# Side-chain choices in a minibinder against an S24/S26 peptidase domain

The target was a peptidase S24/S26A/S26B/S26C domain-containing protein from Actinomycetota, and the starting design was a 93-residue minibinder with three helices. All structures and binding changes described here were predicted by computation, not observed in experiments.

Target sequence: MGALDAVAARVAAGSTVEFRPRGSSMVPLIRSGDPVTVAPADPAALQVGDIVLARVAGTTYLHLVSAVDHPHRRVQISNNRGRVNGWTGHSRVYGICLTVAGRPRPRTAGKQRPP

Starting design: SRERNRRELREVLRFARRELRRSRRLLRGYQRKLRRARRRGASEDEIEELEQSIKFRKQRVEDLKETIREVIFALRNGIMLDAEYYRSKFDAV

Binder helix 2 lay against target A57, Y61, N85 and R92, while helix 1 reached target A57 and G58. Helix 3 met the target loops carrying S24, S25, R81 and R83. The binder's tail, D91 to V93, hydrogen-bonded to target S24, S25, L62 and H63.

Each trial was compared with the parent sequence, meaning the best design up to that point.

## 1. S88D

Binder S88, in helix 3, rested against target S25 and R81 and hydrogen-bonded to N79 and R81. With aspartate there, predicted affinity decreased. The variant could not be placed reliably, so it was unclear why an acid fared poorly beside an arginine.

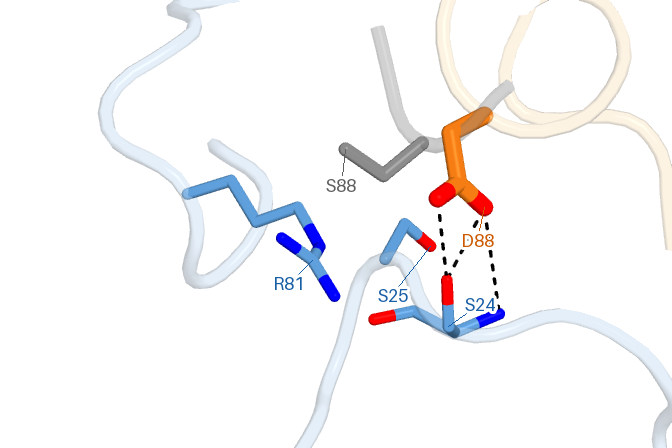
S88D near target S24, S25 and R81, with the old side chain gray, the new one orange and target residues blue. In every panel, a dashed line is a polar contact in that particular model; only those that persist from model to model count as bonds in the text.

## 2. V93Y

The binder's last residue, V93, touched target P21 and L62, and its backbone bonded to S24 and S25. The tyrosine variant was predicted to bind much more weakly. No dependable pose emerged, but the ring was probably too large for this site.

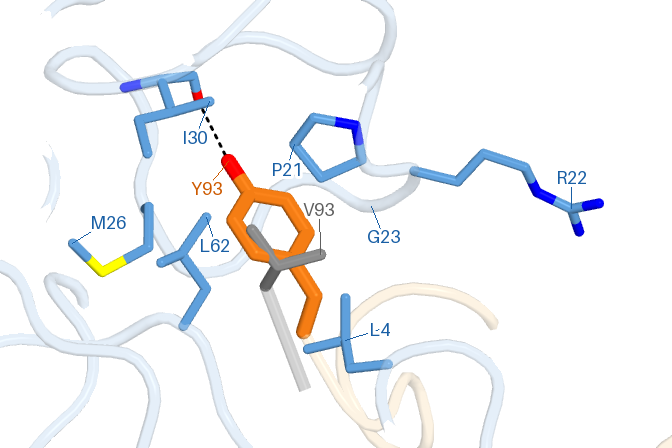
V93Y among target P21, M26, I30 and L62.

## 3. V93I

Isoleucine added just one carbon to the binder valine lying against target P21 and L62. The result was a poorer predicted binder. Its placement was uncertain, though the outcome suggested that even modest extra bulk was unfavorable.

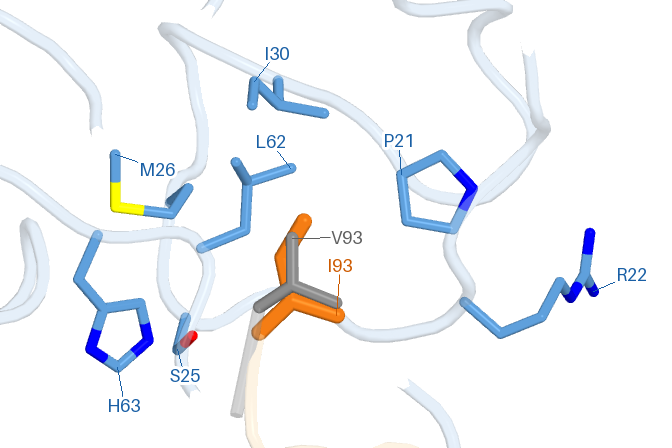
V93I near target P21, M26, I30 and L62.

## 4. F56E

In helix 2, binder F56 contacted target V56, A57, Y61 and N85. Glutamate left predicted affinity about the same, and the parent sequence was kept. E56 touched only target G86, and binder E49 stopped packing against target R92. The aromatic ring was apparently replaceable despite its broad contact.

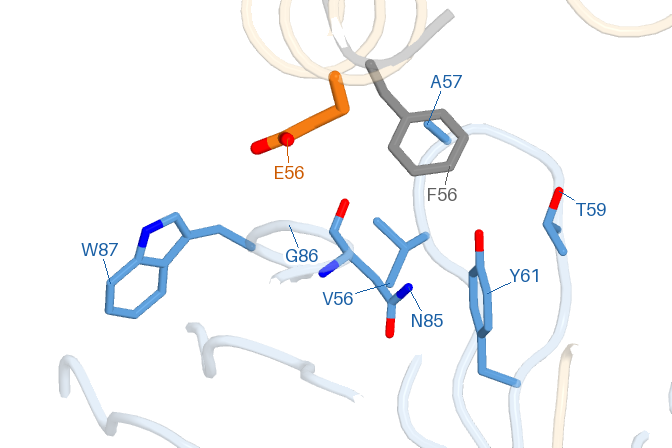
F56E beside target V56, A57, Y61, N85 and G86.

## 5. R60M

Binder R60, also in helix 2, only grazed target Y61. Methionine increased predicted affinity, and R60M entered the parent sequence.

M60 merely brushed target R83. Elsewhere, binder R22 gained a hydrogen bond to target T59, binder K89 no longer sat close to the like charge of target R83, and binder E49 lost its packing against target R92. Removing a positive charge near an arginine-rich surface may have mattered more than direct contact.

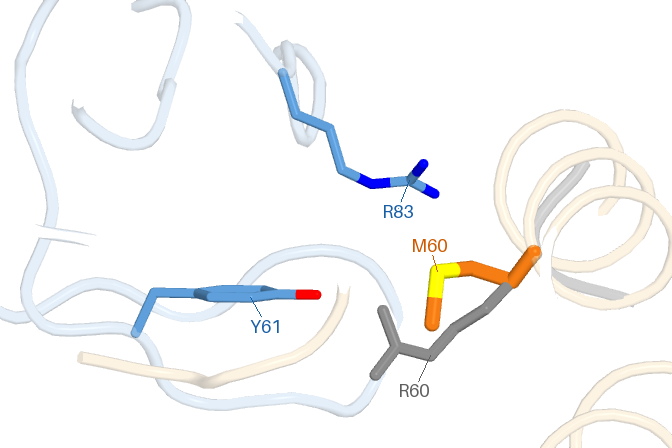
R60M with target Y61 and R83.

## 6. E48K/D91G

Binder E48, in helix 2, lightly touched target R74, while D91 in the tail hydrogen-bonded to target S24, S25 and H63. The double mutant was expected to be a far weaker binder and had no trustworthy pose. Lysine may have repelled R74, or glycine may have loosened the tail, but the effects could not be separated.

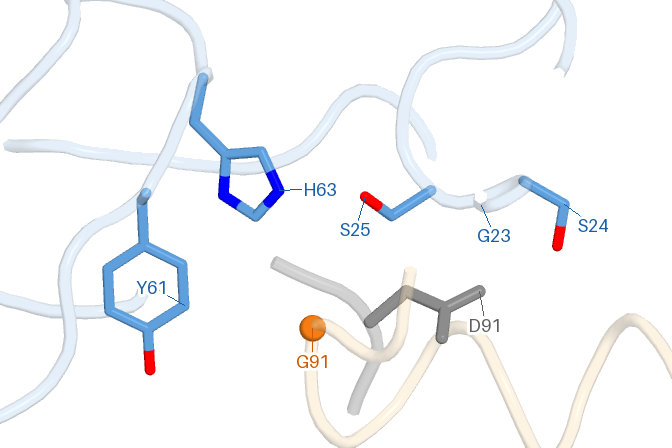
D91G overlaid on the parent's pose, near target S24, S25 and H63.

## 7. S53I

Binder S53, in helix 2, sat against target A57. Predicted affinity decreased sharply with isoleucine. The complex could not be modelled with confidence; a bulky, nonpolar side chain plausibly fitted badly against this target loop.

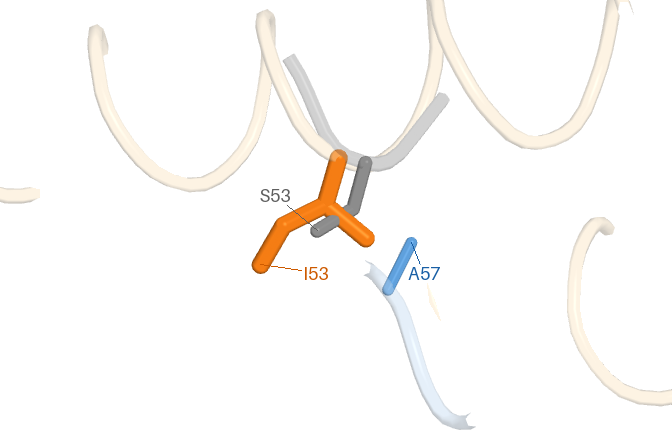
S53I superimposed on the parent's pose, beside target A57.

## 8. F90G

Binder F90, at the end of helix 3, made only glancing contact with target R83. Glycine gave a much poorer predicted binder, with no reliable placement. So slight a contact did not explain the loss. Glycine favors flexibility and may have destabilized the helix leading into the tail.

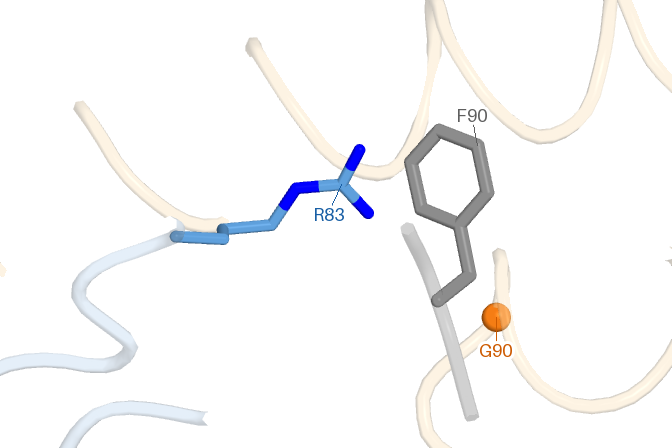
F90G next to target R83.

## 9. Y30V

From helix 1, binder Y30 leaned on target A57 and hydrogen-bonded to the backbone of G58. The valine variant was predicted to bind far more weakly. Its pose was uncertain, but valine lacks both the reach and the hydroxyl that these contacts probably required.

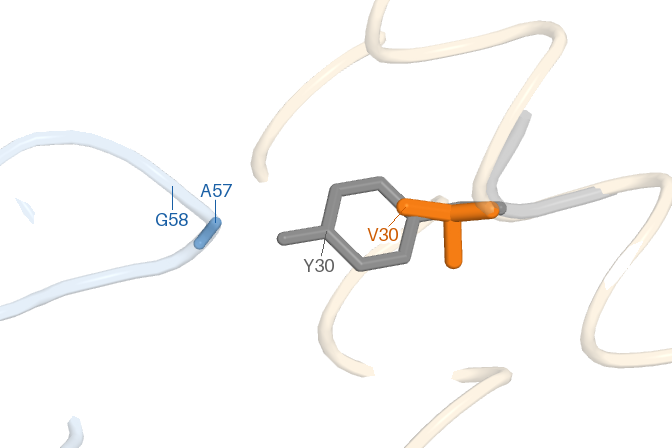
Y30V laid onto the parent's pose, with target A57 and G58.

## 10. S88Y/V93A

In the parent sequence, binder S88 now touched target S24 and R81, and binder V93 touched target L4, P21 and L62. Together, the mutations decreased predicted affinity.

Y88 still lay against target R81, and its backbone bonded to N79. A93 kept its backbone bonds to target S25 but lost the S24 bond and all of valine's packing. An underfilled site was a likely cause, although tyrosine could also have contributed.

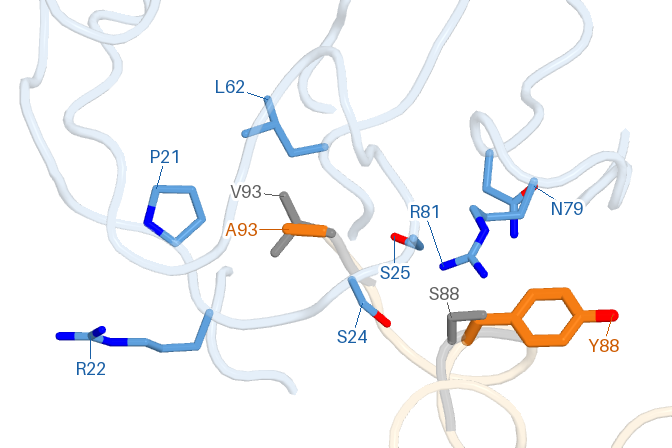
S88Y/V93A with target P21, S24, S25, L62, N79 and R81.

## 11. S53K/S88Q

Two binder serines were lengthened: S53, against target A57, and S88, against target S24 and R81. This variant was expected to be a much weaker binder. No convincing pose was found. Crowding at either site, or repulsion between lysine and target R92, could have been responsible.

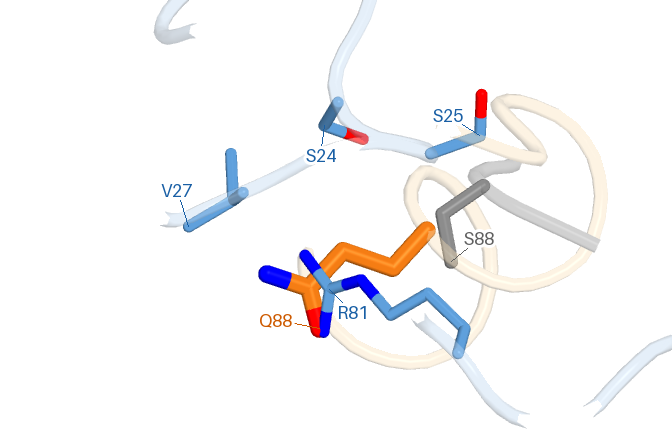
S88Q overlaid on the parent's pose, near target S24, S25 and R81.

## 12. E49R/D91L

Binder E49, in helix 2, formed a salt bridge with target R92, and binder D91 bonded to target S24, S25 and H63. Replacing both acids brought a large decrease in predicted affinity and left the binding mode unresolved. Arginine would face a like charge and leucine's side chain cannot hydrogen-bond, so either may have hurt.

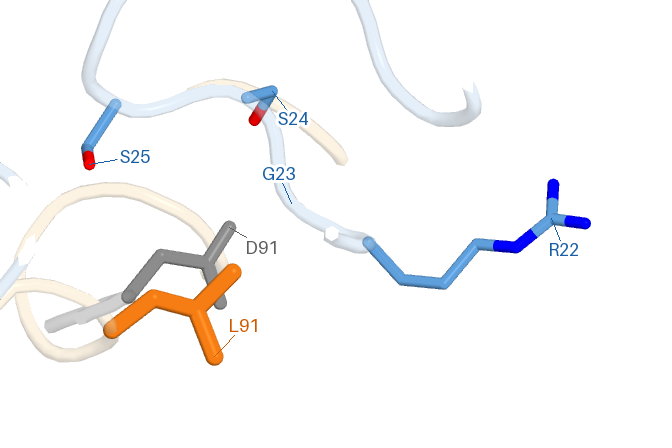
D91L superimposed on the parent's pose, beside target G23, S24 and S25.

## 13. A92V/V93I

In the binder's tail, A92 contacted target Y61, and V93 contacted target L4, P21 and L62. With both enlarged, the design was predicted to bind more weakly.

V92 additionally touched target L4, while I93 left L4 and reached M26 and I30. However, binder E84 lost its packing against target S24, and binder D91 lost its backbone bond to target S25. The added bulk may have disturbed neighboring contacts.

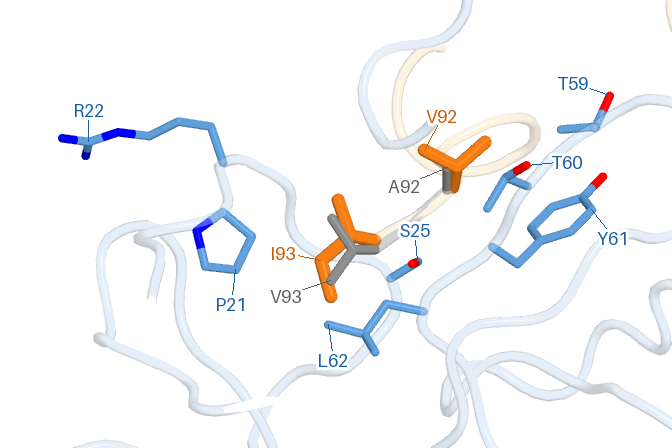
A92V/V93I among target P21, S25, Y61 and L62.

## 14. D91E

Binder D91, hydrogen-bonded to target S24, S25 and H63, was lengthened by one methylene group with its charge intact. Predicted affinity increased greatly, and D91E joined R60M in the parent sequence.

E91 lay against target G23 and bonded to the S24 side chain and the backbones of S24 and S25. Binder S88 also regained contact with target S25 and a hydrogen bond to R81. Backbone amides are good partners for a carboxylate, and the longer side chain probably reached them with better geometry.

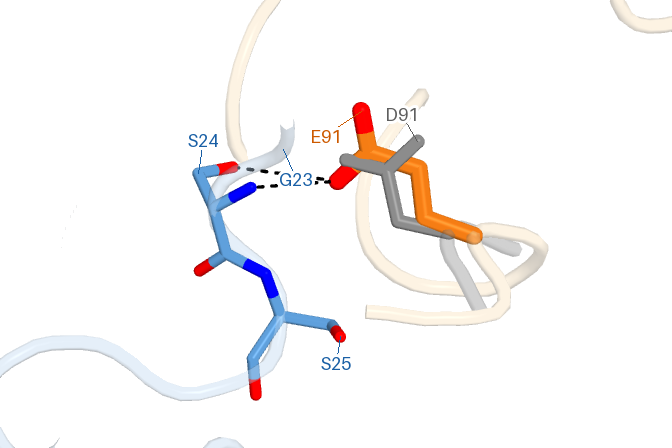
D91E beside target G23, S24 and S25.

## 15. S53D/F56D

Binder S53 touched target A57, while binder F56 covered target V56, A57 and N85. With aspartate at both positions, the design was predicted to bind more tightly and became the parent sequence.

D53 kept the A57 contact and formed a salt bridge with target R92. D56 touched target G86 and bonded to the backbone of W87, while binder Q52 gained contacts with target R74 and W87. Farther away, binder E84 traded its salt bridge with target R81 for a hydrogen bond to S24, binder S88 left target S25, and binder E91 lost its bond to the S24 side chain. Better charge pairing was a plausible explanation, though neither mutation was tested alone.

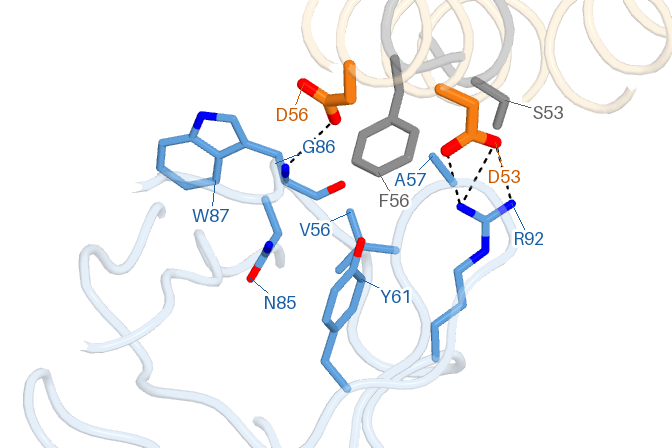
S53D/F56D with target A57, G86, W87 and R92.

## 16. D56S

Binder D56 contacted target G86 and the backbone of W87. Predicted affinity was essentially unchanged with serine, so the parent sequence retained aspartate. S56 bonded to the backbone of target N85, binder Y30 gained a bond to the backbone of target A57, and binder Q52 lost its bond to target R74. A charge at position 56 therefore seemed unnecessary.

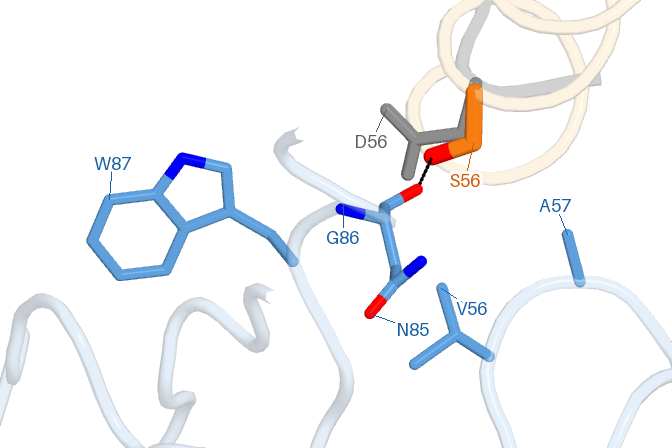
D56S near target N85, G86 and W87.

## The best design and what the predictions favor

The best design carried S53D/F56D/R60M/D91E. It was a far better predicted binder than the starting design, and its interface was modelled with confidence.

Final design: SRERNRRELREVLRFARRELRRSRRLLRGYQRKLRRARRRGASEDEIEELEQDIKDRKQMVEDLKETIREVIFALRNGIMLDAEYYRSKFEAV

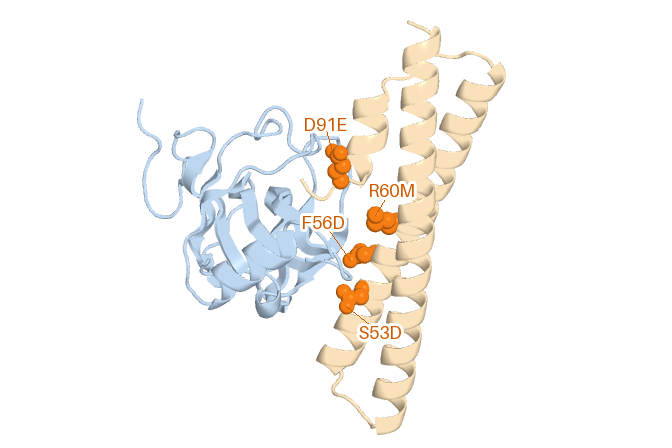
The final complex, with the target pale blue, the binder pale orange and side chains that differ from the start as orange spheres.

In the binder's tail, the predictions favored glutamate at 91, facing the target's G23 to S25 loop, and valine at 93, against target L4, P21 and L62. Alanine at 92 remained between them, pairing its backbone with target L62. In the helices, tyrosine was preferred to valine at binder position 30, phenylalanine to glycine at 90, and serine to aspartate at 88.

Along helix 2, the favored design complemented the target's arginines, with acids at 49 and 53 facing target R92 and neutral methionine at 60. Position 56 tolerated quite different side chains. The predictions argued against enlarging residue 93 or placing a bulky hydrophobic group at 53. Less directly, through paired mutations, they also argued against removing the acid at 91 or adding positive charge at 48, 49 or 53.